User: The target is the lipoyl-binding domain of glycine cleavage system H protein 3 from Aquifex aeolicus: TVTLGLTDVGQTRAGRLLHIRVKPVGTKVKKGKPVATLESGKWAGPVPALVEGEIVEVNPKVVEDPNYINIDPYGDAWIVKIK

The starting binder is a nanobody: QVQLVESGGGLVQAGGSLRLSCAASGRSVSRINVGWYRQAPGKQRELVAAISNGGRTIYGDFVKGRFTISRGNAKNTVYLQMNSLSVEDTAVYYCAASEDVIALRGLDNPSAFDYWGQGTQVTVSS

The two are predicted to dock like this:
Amino acid sequence: TVTLGLTDVGQTRAGRLLHIRVKPVGTKVKKGKPVATLESGKWAGPVPALVEGEIVEVNPKVVEDPNYINIDPYGDAWIVKIK
Amino acid sequence: QVQLVESGGGLVQAGGSLRLSCAASGRSVSRINVGWYRQAPGKQRELVAAISNGGRTIYGDFVKGRFTISRGNAKNTVYLQMNSLSVEDTAVYYCAASEDVIALRGLDNPSAFDYWGQGTQVTVSS
Repeated sequence: TVTLGLTDVGQTRAGRLLHIRVKPVGTKVKKGKPVATLESGKWAGPVPALVEGEIVEVNPKVVEDPNYINIDPYGDAWIVKIK
Repeated sequence: QVQLVESGGGLVQAGGSLRLSCAASGRSVSRINVGWYRQAPGKQRELVAAISNGGRTIYGDFVKGRFTISRGNAKNTVYLQMNSLSVEDTAVYYCAASEDVIALRGLDNPSAFDYWGQGTQVTVSS
């Protein structure tokens, strides 16, 4: 199982995140295809899969409060888990 | 893919009621987010109501308790019960859906939805 967070997708600092939409559990993705879309005040962008696989878990903390990613981008602010 | 077909629109007197239906196919309404939006001539499309895949609901500020969104899983249909209608409610009403995981408050943004119905006209006469 591979865990994807903000640092894993090549975006180091997005500013204050306002919205996230995440592909549901069961979605099969190829490397480079989006697993989520992030939006801050002035930009929106994809979170690409770093590996091919199937999404098996979506972080409910991040969905409910995307600012959680800004507070702890290297800790428990993962977005999806892919197996 | 998700397909959405709205029905139940029409002409209604002010103060009256109308029930809109959004029949979904391709996915169960219990597993997707579904919203009702409306657009009057010269205005931007605005949220009327949405129900998340978890069953939580939000409403546009103008609704003020007059409308209720619900889903009927047996018929795979999302309903919008509209009561106490006024002339300002005249618009084309659109059903929209998304399979993504989105916070409830994010459903007030039409960009959250990938699938849209063709719309049904509601006309409220005085």

Where do they meet?

Expert: All structures and outcomes here are computed rather than measured, so read each binding effect as a prediction. Numbering is sequential along each chain.

The binder's CDR3 loop, home to every mutation discussed, lies against a target strand. Target R21 forms salt bridges with binder D100 and D114, while binder V101 pairs backbones with target V22 and rests against V22, P24, V58 and V63.

User: Binder S98 hydrogen-bonds to target R21, while R105 and A112 graze target E64 and R21, respectively. How would S to T at position 98, R to H at position 105 and A to D at position 112 change the interaction?

Expert: They are predicted to weaken it greatly. No reliable binding pose emerges, and this design cannot separate their effects.

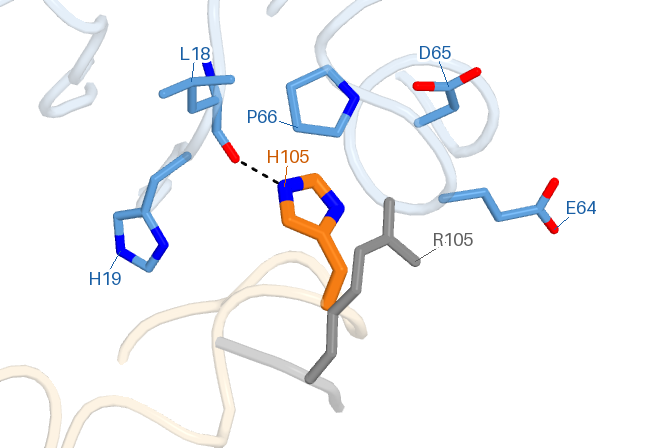
R to H at position 105 near target L18, E64 and D65, with the old side chain gray, the new one orange and target residues blue. Only one of the repeated predictions is pictured each time, with dashes for its possible hydrogen bonds; the text goes by what most predictions agree on, which may be fewer bonds.

User: Binder V101 lies against the target's nonpolar patch, I102 against target R21, and R105 near target E64. Would V to W at position 101, I to Y at position 102 and R to V at position 105 be an upgrade?

Expert: No, a large predicted downgrade, with the binder's placement uncertain. The aromatic rings may crowd the strand, but no mutation can be singled out.

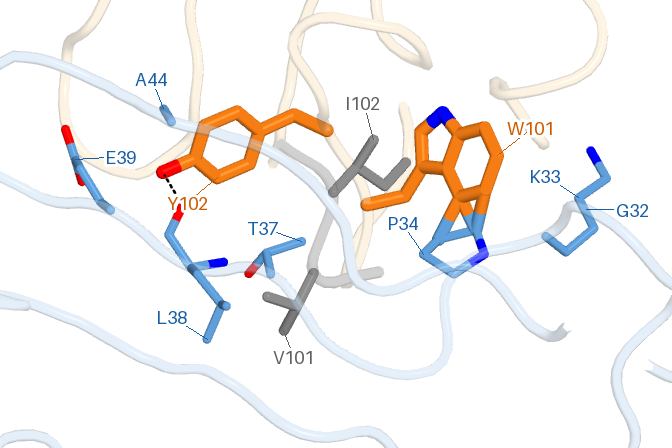
V to W at position 101 and I to Y at position 102 near target K33, P34 and E39, with the old binder overlaid on the new pose.

User: Binder A112 just brushes target R21. Is binding preserved, improved or reduced following A to E at position 112?

Expert: Reduced, in the prediction. An acid near arginine sounds attractive, but no dependable pose results. Perhaps binder D100 and D114 already supply enough negative charge there.

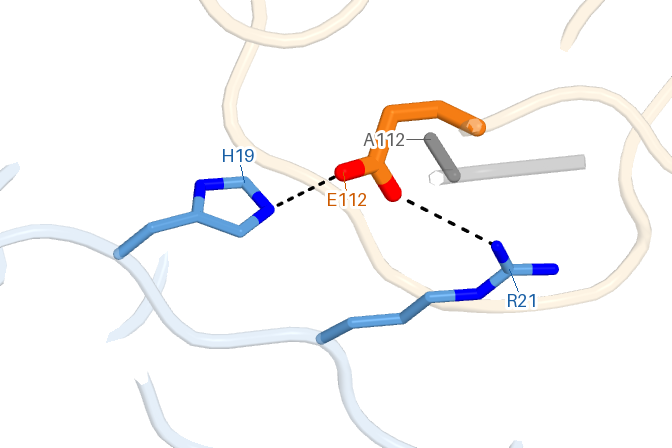
A to E at position 112, with target H19 and R21.

User: Binder R105 hardly reaches target E64. What's the verdict on R to V at position 105 alone?

Expert: Unfavourable, with far weaker predicted binding and no trustworthy pose. Arginine's faint contact doesn't explain so large a loss, though its charge may suit the target's acidic E64 and D65.

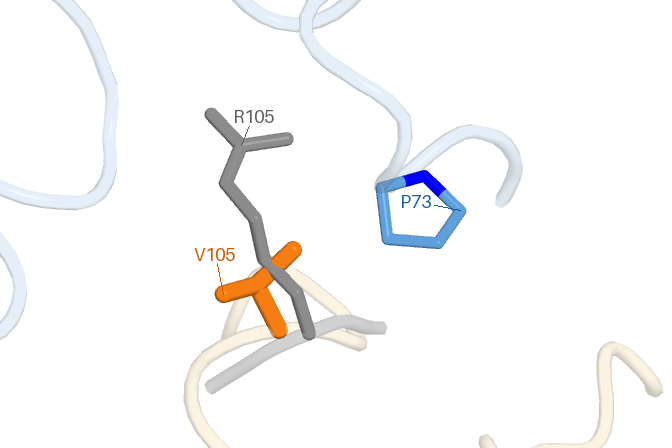
R to V at position 105 near target P73, with the old binder overlaid on the new pose.

User: Consider V to Y at position 101, where valine touches target V22, P24, V58 and V63. Does it raise, lower or preserve binding?

Expert: It lowers predicted binding and leaves the pose unsettled. The larger ring may be hard to accommodate in this version of the loop.

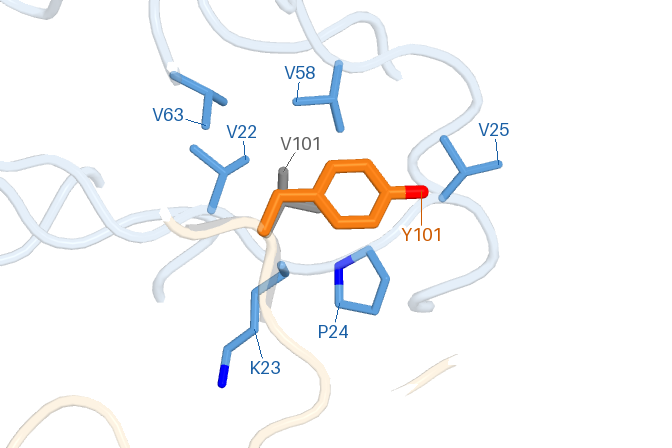
V to Y at position 101, with target V22, P24, V58 and V63.

User: Binder D100 forms salt bridges with target R21 and K23, R105 skims target E64, and S111's backbone hydrogen-bonds to target R21. How would D to I at position 100, R to H at position 105 and S to E at position 111 change things?

Expert: Modelled binding is much weaker, without a credible pose. Removing the bridging acid is plausibly costly, but that effect isn't isolated. The starting sequence remains the working design.

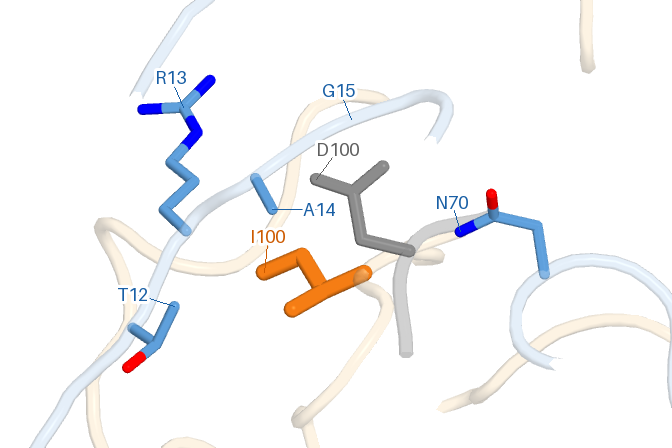
D to I at position 100 near target T12, R13 and N70, with the old binder overlaid on the new pose.

User: Binder V101 occupies the nonpolar patch, I102 leans on target R21, and N109 scarcely meets target E39. Suppose someone combines V to Y at position 101, I to V at position 102 and N to R at position 109. Is that an upgrade?

Expert: Yes, a predicted upgrade, and it becomes the working design. Binder R109 lies against target H19 and forms a salt bridge with E39. Binder Y101 keeps the backbone pairing and most of the packing, adding a hydrogen bond to target V25's backbone. Binder V102 still touches target R21, and D100 now presses against target K23.

Since tyrosine alone hurts, the new salt bridge is a plausible source of the gain, though this design doesn't isolate it.

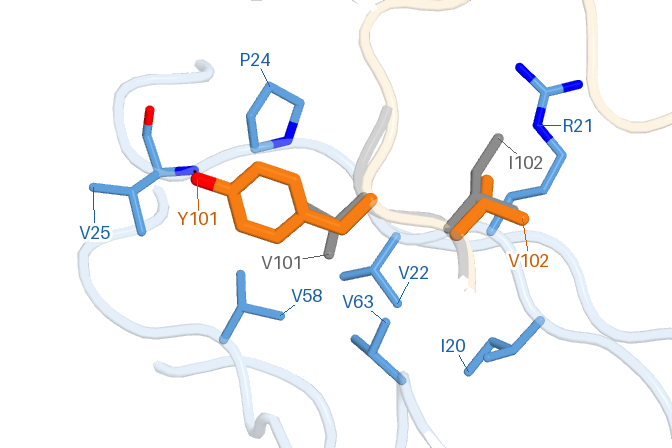
V to Y at position 101 and I to V at position 102, with target R21, V22, P24 and V25.

User: Binder A112 has only glancing contact with target R21. Is binding preserved, improved or reduced following A to D at position 112?

Expert: Sharply reduced, by prediction, with no reliable placement. Together with the glutamate result, this suggests the position tolerates acids poorly, whether through charge or size.

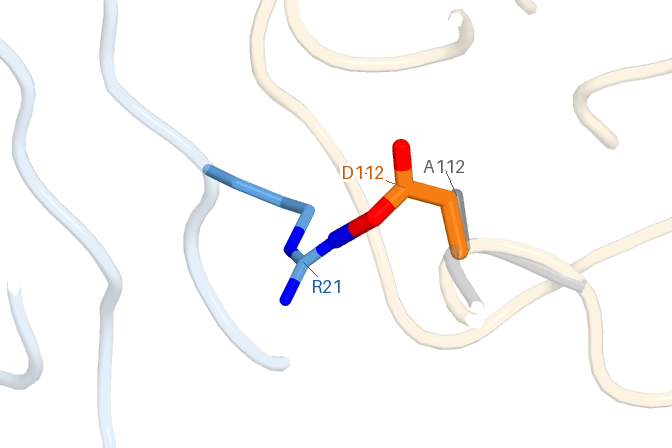
A to D at position 112 near target R21, with the old binder overlaid on the new pose.

User: Binder G106 only grazes target H19. What's the verdict on G to S at position 106?

Expert: Mildly favourable: predicted binding improves slightly, and the mutation joins the working design. Serine nestles against target H19 and hydrogen-bonds to it, while binder R105 gains a hydrogen bond to target L18's backbone. A small polar side chain probably offers histidine a partner that glycine cannot.

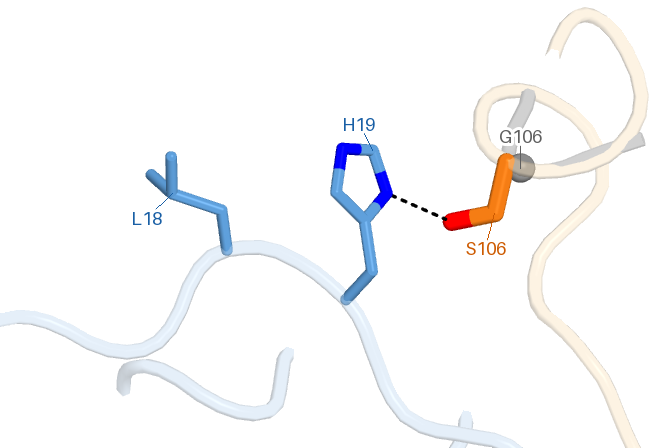
G to S at position 106, with target L18 and H19.

User: Consider R to H at position 105, where arginine now hydrogen-bonds to the backbones of target L18 and E64. Does it raise, lower or preserve binding?

Expert: It lowers computed binding. Histidine keeps only the L18 bond. Binder D100 also loses its salt bridge to target K23, and Y101 its bond to target V25. Like valine, histidine probably lacks the reach or charge that suits this spot.

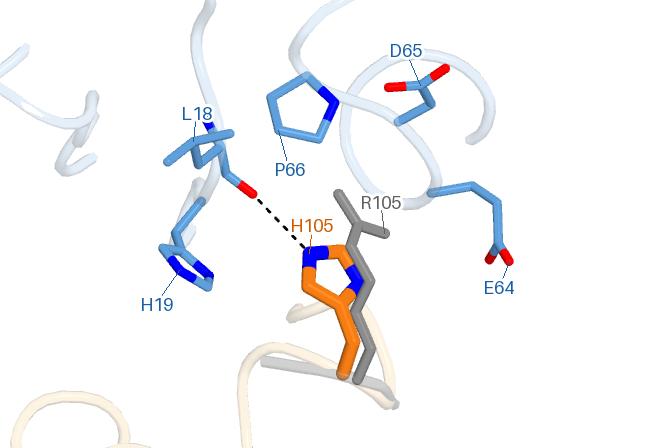
R to H at position 105, with target L18, H19, E64 and D65.

User: Binder S98 hydrogen-bonds to target R21. How would S to T at position 98 alone change the interaction?

Expert: It is expected to change little, so the working design keeps serine. Threonine loses that bond, but other contacts appear: binder R105 forms a salt bridge with target D65, R109 hydrogen-bonds to target H19, and D114 rests against target R21. These may offset the loss.

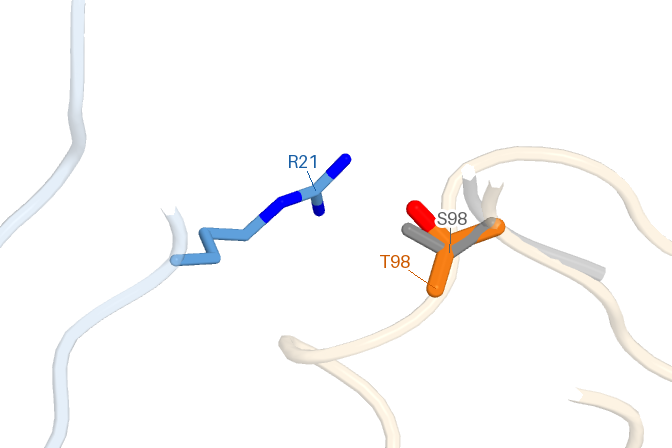
S to T at position 98, with target R21.

User: Binder V102 sits against target R21. Would going back, V to I at position 102, be an upgrade?

Expert: No, more of a wash in predicted binding, and valine stays. Isoleucine touches the same arginine, so either branched side chain seems sufficient.

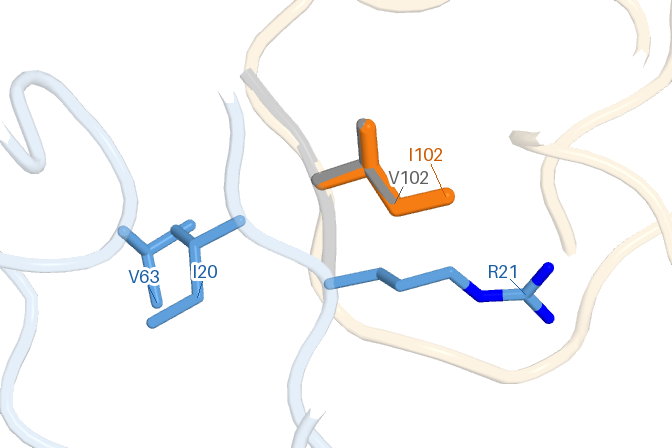
V to I at position 102, with target I20, R21 and V63.

User: Binder S111 hydrogen-bonds through its backbone to target R21. Is binding preserved, improved or reduced following S to I at position 111?

Expert: Preserved, as modelled, and the mutation isn't carried forward. The bond survives, presumably because it needs no particular side chain. Binder D100's salt bridge to target K23 and Y101's bond to target V25 disappear at no evident cost.

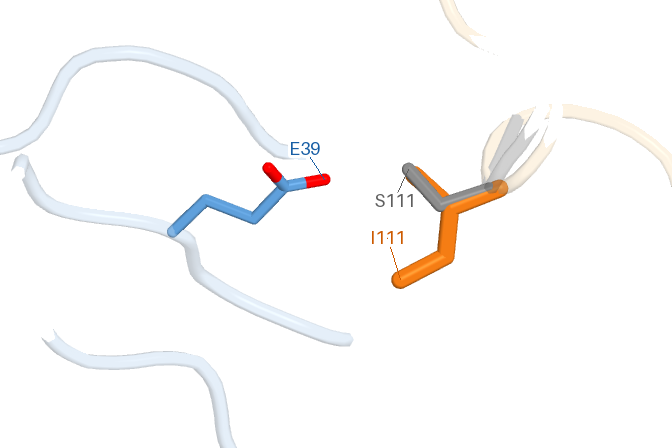
S to I at position 111, with target E39.

User: Binder Y101 pairs backbones with target V22, covers P24, V58 and V63, and hydrogen-bonds to V25's backbone. What's the verdict on Y to I at position 101?

Expert: Favourable, with slightly better predicted binding, so this becomes the working design. Isoleucine retains the pairing and packing, although the V25 bond goes, as does binder D100's salt bridge to target K23. A compact hydrophobic side chain apparently suits this patch better than a ring.

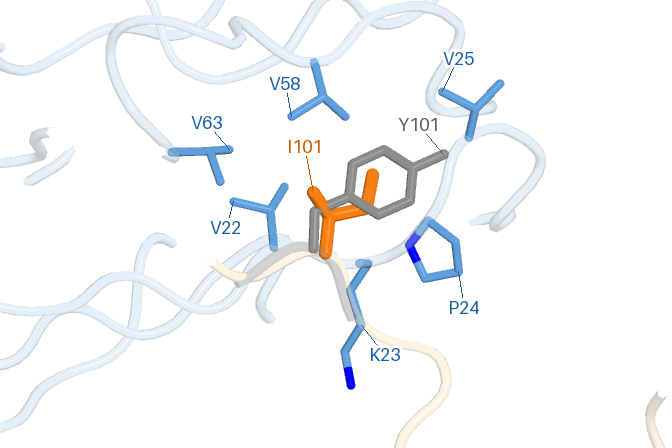
Y to I at position 101, with target V22, P24, V58 and V63.

User: Which design is best overall?

Expert: The predictions favour this one: QVQLVESGGGLVQAGGSLRLSCAASGRSVSRINVGWYRQAPGKQRELVAAISNGGRTIYGDFVKGRFTISRGNAKNTVYLQMNSLSVEDTAVYYCAASEDIVALRSLDRPSAFDYWGQGTQVTVSS

It carries V to I at position 101, I to V at position 102, G to S at position 106 and N to R at position 109. Its predicted binding is far better than the start's, with moderate confidence in the modelled interface.

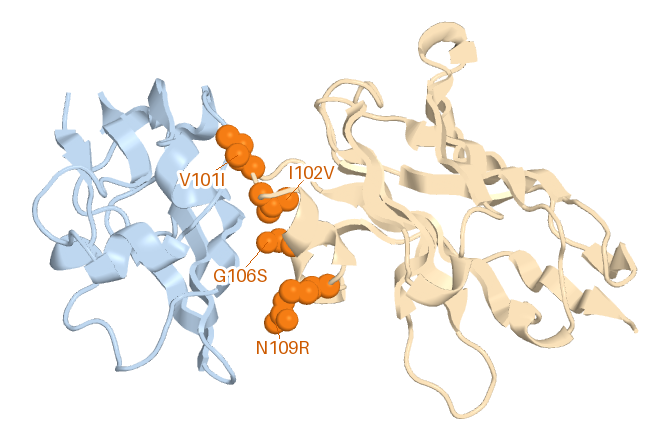
The whole final complex, with the target pale blue, the binder pale orange and side chains that differ from the start as orange spheres.

User: What does this target want from a binder?

Expert: The predictions favour a CDR3 that pairs with target V22's backbone and surrounds target R21 with the acids D100 and D114, plus valine or isoleucine at 102. Binder position 101 does best with a compact hydrophobic residue against target P24, V58 and V63. Arginine at 105 reaches the target's L18 and E64 backbones, and serine at 106 engages target H19. Arginine at 109 complements target E39, though its benefit is inferred from a combined change.

Binder positions 98 and 111 allow some variation. The predictions argue against acids at 112, valine or histidine at 105 and, less firmly, aromatic bulk at 101.